Student: Which surface of the immunity protein Imm1 does this nanobody cover? Both chains are numbered sequentially, with no antibody numbering scheme.

Target: MSYDLAVWEGDHPVDDKDARRTFRVLCDRYVNTEVEHPPTERIAAYVAALLERWCDLTEDVDETSPWSTGPLIGEASGPFVYFPMQWSRAEEASAYAATLADSMGLVCFDPQQNRLRP

Starting nanobody: EVQLVESGGGLVQPGGSLRLSCAASGFRFRSFFTIGWVRRAPGKGEELVAYIYLSDGSTWYADSVKGRFTISADISKNTAYLQMNSLRVEDTAVYYCARGLNYGSGLSFFDYWGQGTLVTVSS

In silico complex, binder last:
């Protein structure tokens, strides 16, 4: 089981309902497709910053990273990244990931709680 | 258009085996998906049979099939499988493949469903 976050580049939604609508549109465009979209520079920078805090799963010899997949950049598509974290590590990892997204002017949506983060 | 197409159903005697396949199109298997099998027996509701997390390959099975059924996925082929061994008459059902993201609970866990494939276990 994993805890997931969605992070994207774009105008900040006005509320959680608007965020949910945007999340669905982005999933249809970037998840519900066979077309590959390279990540934007800002999304790639966000992923790189996450990996500065905890190394990529592909380099995690001591099993210290909270990521459930690697390489993490592989979860990014265009202005959108949707990525899983280990459930047991999710409280700390999701809080960090959400705060980081906000600091970089990105939108963070939590589909488990159906709300914007932080 | 997201599609899941099941195949491999048919008529089999009790104690026999079948392997179901679920070929996905319109999207690629990604680590954040869960793939599951749900069955509907005649005159009964839907029963979640098994699912697999694509992130780490961990699995879950209903008690009614544990030890007899094995779910697996091949990300490179965009296909999931259900190996069904030691089949019983009670396993007769239409089997549906389903995809979900990691939110929701029970059957609401799944957002896209296939059309189903019929499995009949009968002597």
């Amino acid at each position: 089981m994993s805890y997931d976050l969605a992070v994207w580049e774009g105008d900040h939604p006005v509320d959680d309902k608007d965020a949910r609508r945007t999340f669905r549109v982005l999933c249809d465009r970037y998840v519900n497709t066979e077309v590959e979209h390279p990540p934007t520079e800002r999304i790639a920078a966000y992923v790189a910053a996450l990996l500065e805090r905890w190394c990529d799963l592909t380099e995690d010899v001591d099993e210290t990273s909270p990521w459930s997949t690697g390489p993490l950049i592989g979860e990014a598509s265009g202005p959108f990244v949707y990525f899983p974290m280990q459930w047991s590590r999710a409280e700390e990892a999701s809080a960090y990931a959400a705060t980081l997204a906000d600091s970089m002017g990105l939108v963070c949506f939590d589909p488990q709680q159906n709300r914007l983060r932080p | 258009e997201v599609q899941l197409v099941e195949s491999g159903g048919g008529l089999v005697q009790p104690g026999g085996s079948l392997r179901l396949s679920c070929a996905a199109s319109g999207f690629r298997f990604r680590s954040f998906f869960t793939i599951g099998w749900v069955r509907r027996a005649p005159g009964k509701g839907e029963e979640l049979v098994a699912y697999i997390y694509l992130s780490d390959g961990s699995t879950w099975y209903a008690d009614s099939v544990k030890g007899r059924f094995t779910i697996s996925a091949d990300i490179s082929k965009n296909t999931a499988y259900l190996q069904m061994n030691s089949l019983r008459v009670e396993d007769t059902a239409v089997y549906y493949c389903a995809r979900g993201l990691n939110y929701g609970s029970g059957l609401s866990f799944f957002d896209y469903w296939g059309q189903g494939t019929l499995v009949t276990v009968s002597s």

Tutor: It covers a patch of helix, strand and loop. The nanobody's CDR1 lies against the target's V31 to E34 and reaches T69, G74, E75 and Y82. CDR3 also meets the target's N32 and Y82, along with F23 and residues near both ends of the chain, while CDR2 sits by the target's M1. All structures and outcomes here are computed, and none is measured.

Student: Mutations are in the nanobody, and each variant is built on and compared with the best design so far. What does G100P in CDR3 do?

Tutor: It is predicted to be very damaging. G100 has no lasting contact with the target, yet with proline the nanobody cannot be placed reliably. Proline restricts the backbone, so it may distort the loop.

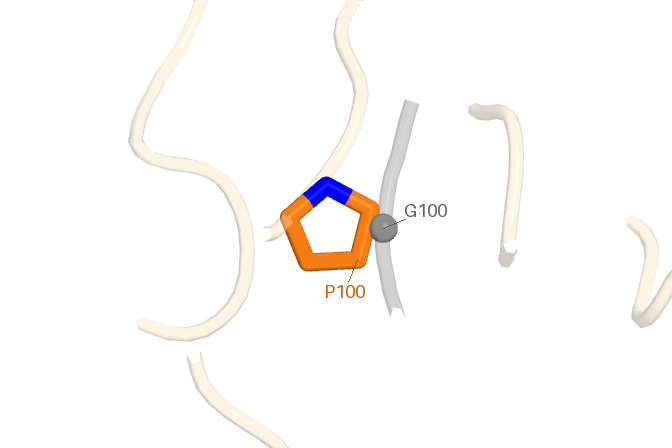
G100P, with no target residue near enough to draw; close-ups show old side chains in gray, new ones in orange and target residues in blue. These views use one predicted model apiece and draw its polar contacts as dashes; the text counts only contacts that most of the models share.

Student: What about F27L+R30P+S58E+L101Y, spanning all three CDRs?

Tutor: Computed binding goes down sharply. Beforehand, F27 rests on the target's N32, R30 hydrogen bonds to its G74 and E75 backbone, S58 grazes its M1, and L101 lies against its Y82. The variant has no dependable binding arrangement, and no single mutation can be blamed.

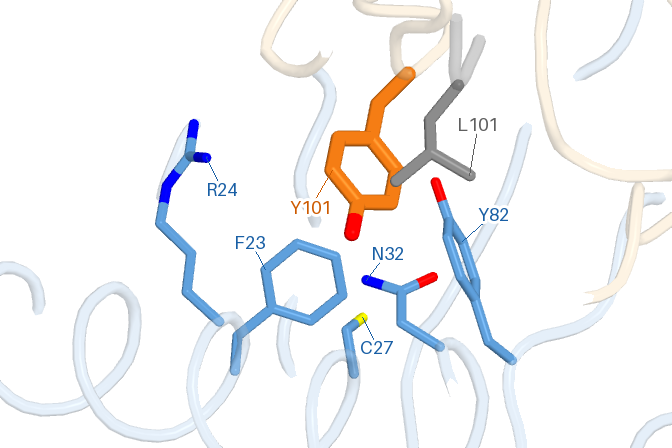
L101Y with target residues F23, R24, C27, N32 and Y82.

Student: And F27R alone, in CDR1?

Tutor: It is predicted to weaken binding greatly. The ring that lies against the target's N32 gives way to a flexible, charged side chain, and the complex becomes uncertain. The ring may support both that contact and the shape of CDR1.

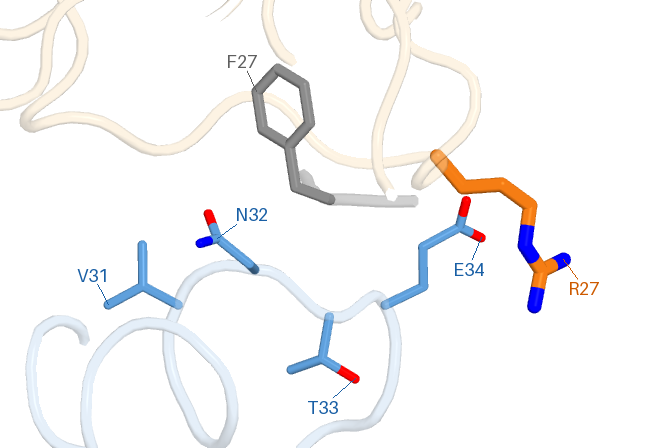
F27R laid onto the earlier design's pose, with target residues V31 to E34.

Student: How does S55A in CDR2 fare?

Tutor: It is predicted to be advantageous and is carried forward. Serine and alanine both just brush the target's S68. Elsewhere, the nanobody's Y53 trades packing on target M1 for a hydrogen bond to S2, and its R30 loses a bond to the target's E75 backbone. These shifts do not clearly explain the gain.

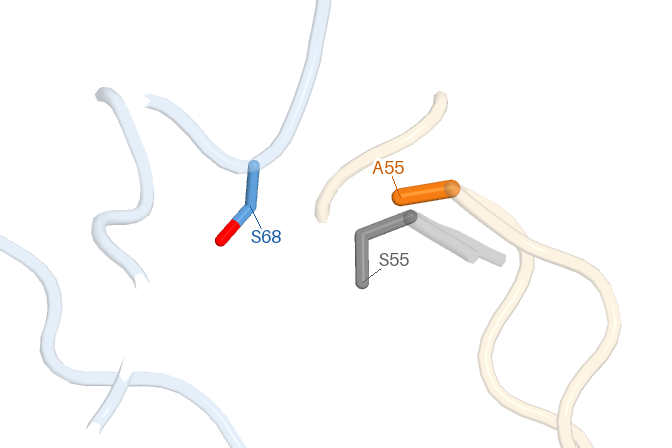
S55A with target residue S68.

Student: What happens with L101I in CDR3?

Tutor: Computed binding goes down. Isoleucine keeps the contact with the target's Y82 and adds C27, but the nanobody's neighboring N102 loses its hydrogen bonds to target S2. Branching close to the backbone may shift the loop.

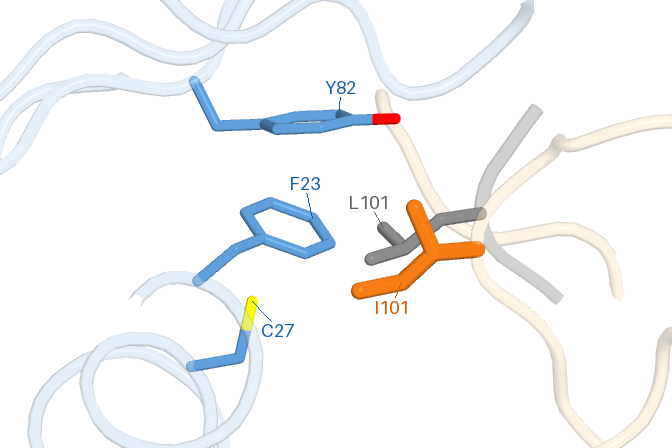
L101I with target residues F23, C27 and Y82.

Student: And L101M+N102G+G104I+S105N, in the same loop?

Tutor: This set is predicted to strengthen binding, and all four mutations are kept. M101 rests on the target's Y82, as leucine does. N102's contacts with target S2 give way to a hydrogen bond from the G102 backbone to target D4, while positions 104 and 105 make no stable contact before or after. The nanobody's Y103 moves from the target's F23 and P111 to its M1. This variant alone cannot apportion the credit.

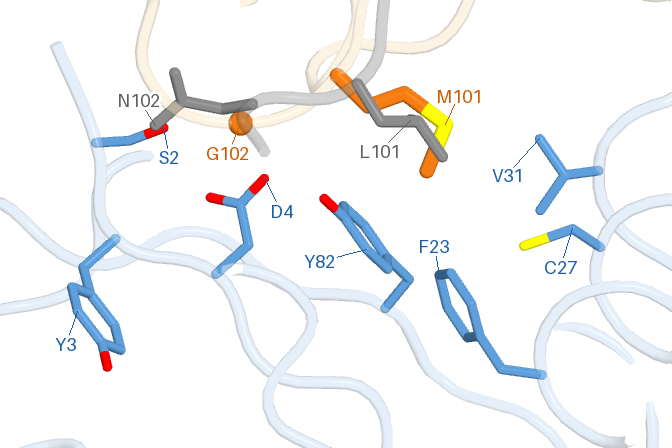
N102G and L101M with target residues including S2, D4, C27, V31 and Y82.

Student: What does G26S do in CDR1?

Tutor: It is predicted to be damaging. The glycine backbone hydrogen bonds to the target's T33 backbone and to E34. Serine only skims that loop, although the nanobody's F27 gains packing on T33. Glycine probably permits a backbone shape that suits those bonds.

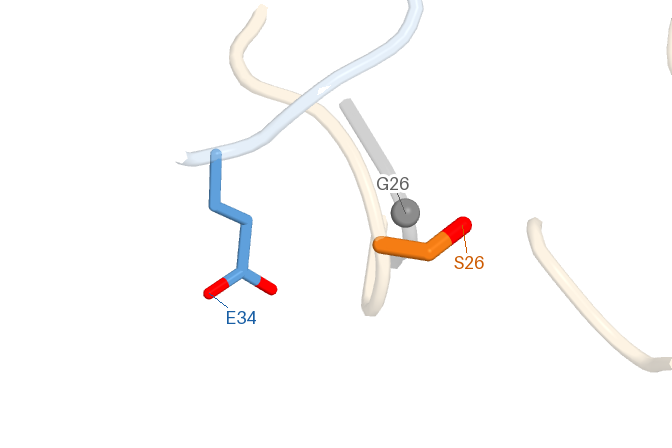
G26S with target residue E34.

Student: How about G100A+S108L in CDR3?

Tutor: Computed binding goes up, making this the best design so far. Neither position has a steady hold on the target before or after, but the nanobody's M101 now reaches the target's C27 and V31 as well as Y82. One or both mutations may shape the loop so that methionine settles into this hydrophobic patch.

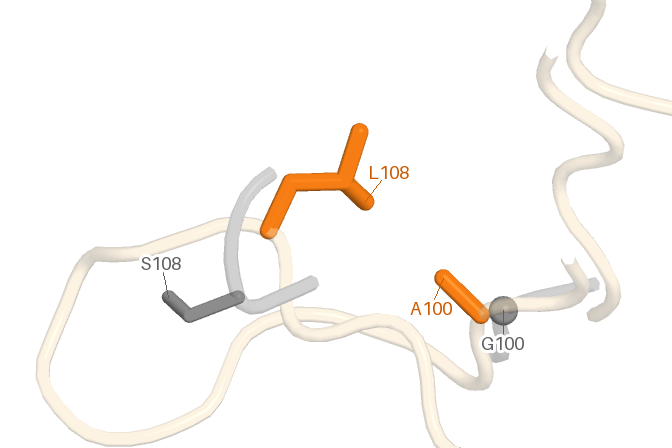
G100A and S108L, with no target residue near enough to draw.

Student: What comes of R30E+Y103N, in CDR1 and CDR3?

Tutor: The pair is predicted to be severely damaging, and no reliable complex emerges. R30 at this stage bonds to the target's G74 and E75 backbone and forms a salt bridge with E75, while Y103 lies on the target's M1. Glutamate would plausibly repel E75, and asparagine offers less packing surface than tyrosine, but the effects cannot be separated.

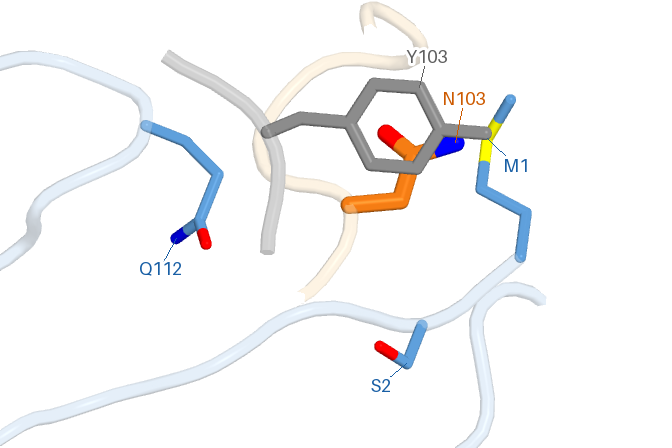
Y103N laid onto the earlier design's pose, with target residues M1, S2 and Q112.

Student: And A55H+N105L, in CDR2 and CDR3?

Tutor: Computed binding drops steeply. A55 and N105 only graze the target's S68 and Q112, respectively, whereas histidine presses against S68 and leucine against the target's W87. Meanwhile the nanobody's F32 loses target P84. Added bulk at the edges may disturb the central fit.

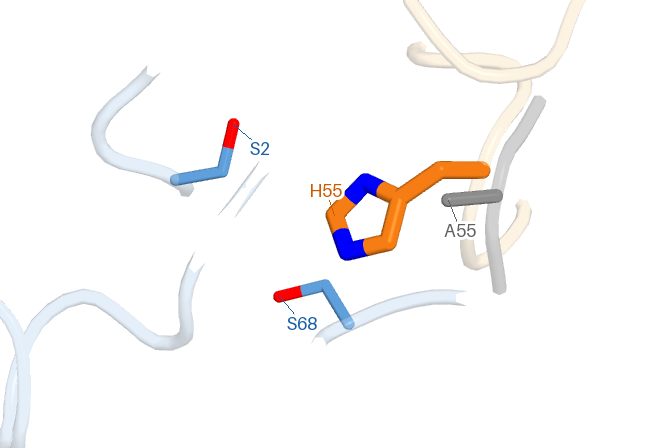
A55H with target residues S2 and S68.

Student: What is the effect of R28P in CDR1?

Tutor: It is predicted to weaken binding. Arginine lightly touches the target's T33 and E34, and proline brushes these and V31. The nanobody's Y112 gains packing on target N32, but its G26 loses the backbone bond to T33. Proline may bend this stretch of CDR1 out of alignment.

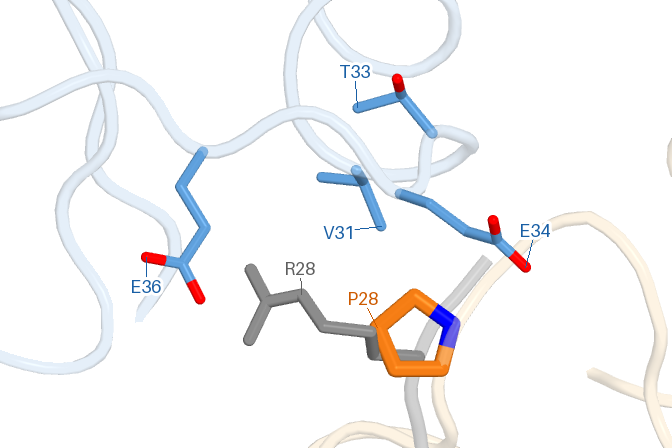
R28P with target residues V31, T33, E34 and E36.

Student: How does G26Y+A55H turn out?

Tutor: It is predicted to be highly damaging. Y26 keeps the backbone bond to the target's E34 but loses the one to T33. H55 replaces alanine's light touch with a hydrogen bond to the target's S68 backbone and packing on T69. Either mutation could be responsible, since other unfavorable variants also replace G26 or carry H55.

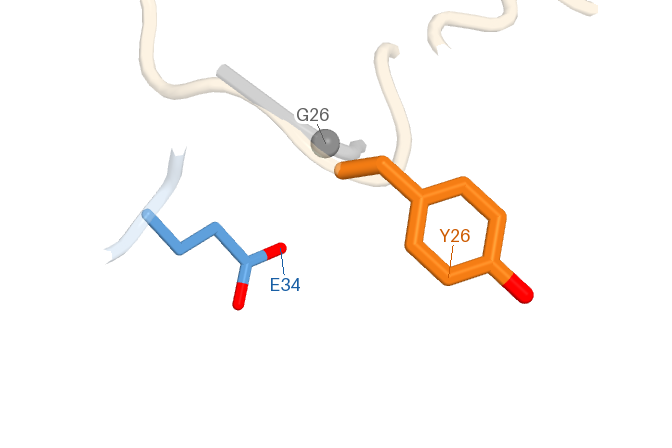
G26Y with target residue E34.

Student: What about M101L, restoring the starting residue?

Tutor: Computed binding goes down. Methionine spans the target's C27, V31 and Y82, while leucine holds only Y82. This isolates a preference for methionine in the present loop, probably because its long, flexible, unbranched side chain reaches across the patch.

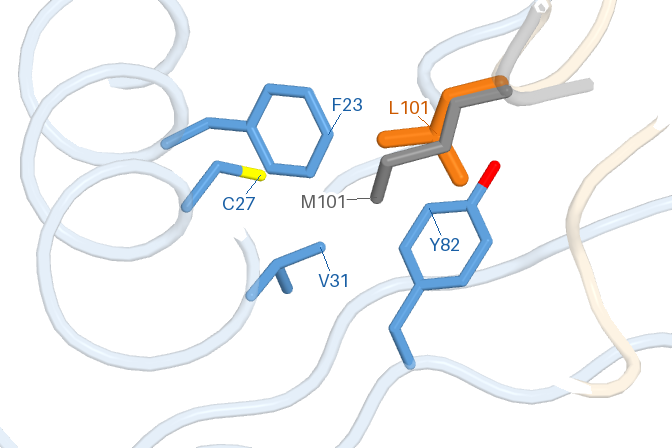
M101L with target residues F23, C27, V31 and Y82.

Student: And F27I+Y53V, in CDR1 and CDR2?

Tutor: Together they are predicted to weaken binding. I27 still lies against the target's N32, but V53 gives up tyrosine's light contacts with target S2, S68 and P84. The nanobody's G26 switches its backbone partner from target T33 to E34, and its Y112 picks up N32. The loss of either ring might account for the result.

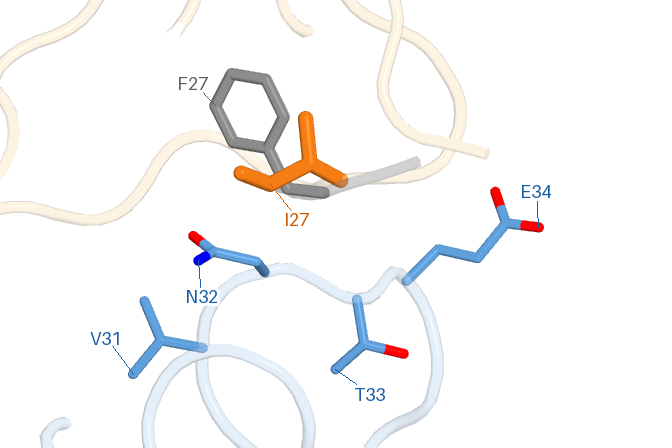
F27I with target residues V31 to E34.

Student: What does M101V do?

Tutor: Computed binding falls a long way. Valine keeps the target's Y82 and loses C27 and V31. Leucine loses the same contacts at a smaller cost, so valine's shorter reach or its branching near the backbone may add to the penalty.

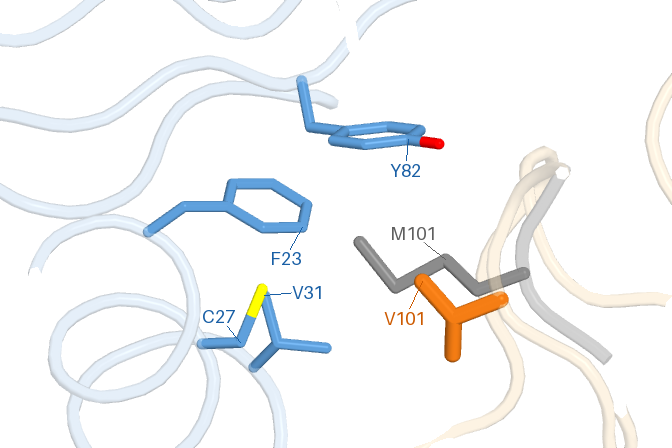
M101V with target residues F23, C27, V31 and Y82.

Student: How does R28Y+Y53G+M101V+Y103T compare?

Tutor: It is predicted to be very damaging. Y28 makes firmer contact with the target's E34 than arginine does, G53 loses touch with the target, and V101 holds only its Y82. T103 exchanges packing on target M1 for a backbone bond with Q112. The nanobody's Y51, G102 and Y112 gain contacts with target M1, Y82 and N32, respectively, while its G26 loses the bond to E34. M101V is very unfavorable alone and could explain much of this.

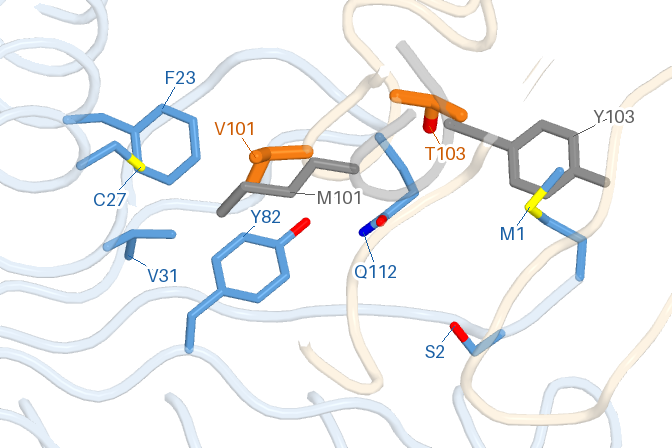
M101V and Y103T with target residues including M1, C27, V31, Y82 and Q112.

Student: What about Y53L by itself?

Tutor: It is predicted to weaken binding. Tyrosine skims the target's S2, S68 and P84, whereas leucine just reaches its M1. The nanobody's F32 also loses P84, which suggests that Y53 helps to position the surrounding interface.

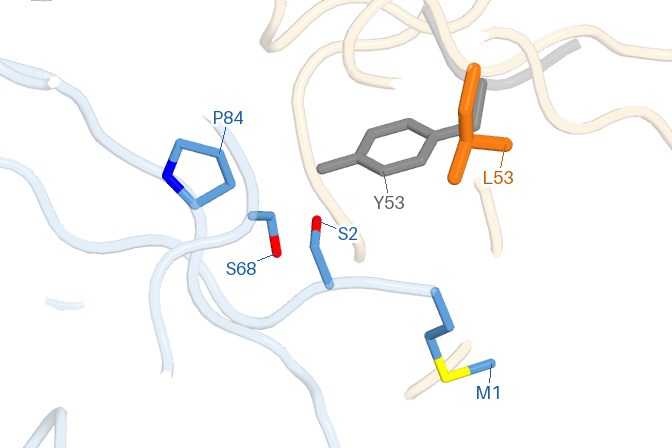
Y53L with target residues M1, S2, S68 and P84.

Student: And F32L+Y103F, in CDR1 and CDR3?

Tutor: Computed binding goes down sharply. F32 nestles among the target's V31, E75, Y82 and P84, and leucine retains only Y82. F103 stays on target M1, as tyrosine does. The nanobody's R30 loses its bond to target G74, though its M101 backbone gains one to Y82. The contacts point toward F32L as the cause, but no variant isolates it.

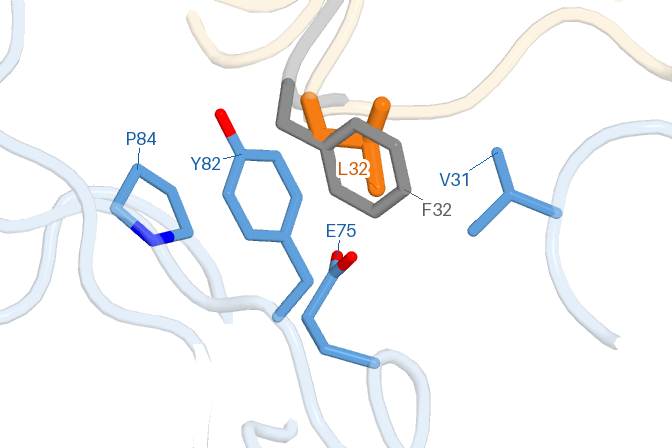
F32L with target residues V31, E75, Y82 and P84.

Student: Which design is best overall?

Tutor: The one carrying S55A+G100A+L101M+N102G+G104I+S105N+S108L. Its predicted binding is far better than the starting design's, and its interface is modelled with confidence.

Final nanobody: EVQLVESGGGLVQPGGSLRLSCAASGFRFRSFFTIGWVRRAPGKGEELVAYIYLADGSTWYADSVKGRFTISADISKNTAYLQMNSLRVEDTAVYYCARAMGYINGLLFFDYWGQGTLVTVSS

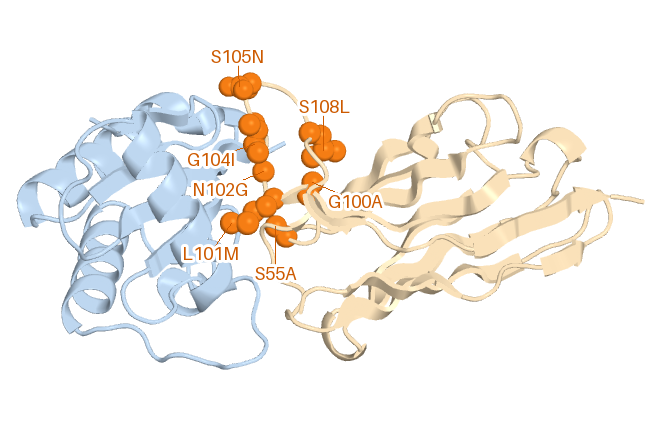
The whole final complex, with the target in pale blue, the nanobody in pale orange and side chains that differ from the start as orange spheres.

Student: So what does this target want from a binder?

Tutor: The predictions favor hydrophobic cover for the target's C27, V31, Y82 and P84, supplied by a long, flexible methionine at nanobody position 101 and an aromatic F32, with F33 alongside. Around that center, they favor G26 for backbone bonds to the target's T33 and E34, F27 against its N32, and a positive R30 by its G74 and E75. The best design also has V2 and R99 at target N32, S31 at target T69 and E75, and an aromatic Y103 on target M1, though their separate contributions are untested.

Positions with little direct contact matter too. The predictions favor a small A55 and an aromatic Y53 in CDR2, and A100 together with L108 in CDR3. They disfavor proline at nanobody positions 28 and 100, replacement of G26, arginine at 27 and branched side chains at 101. Histidine at 55, glutamate at 30 and leucine at 32 are suspect, but appear only in combinations. New contacts at the edge do not seem to compensate for disturbing the central packing or the CDR1 backbone bonds.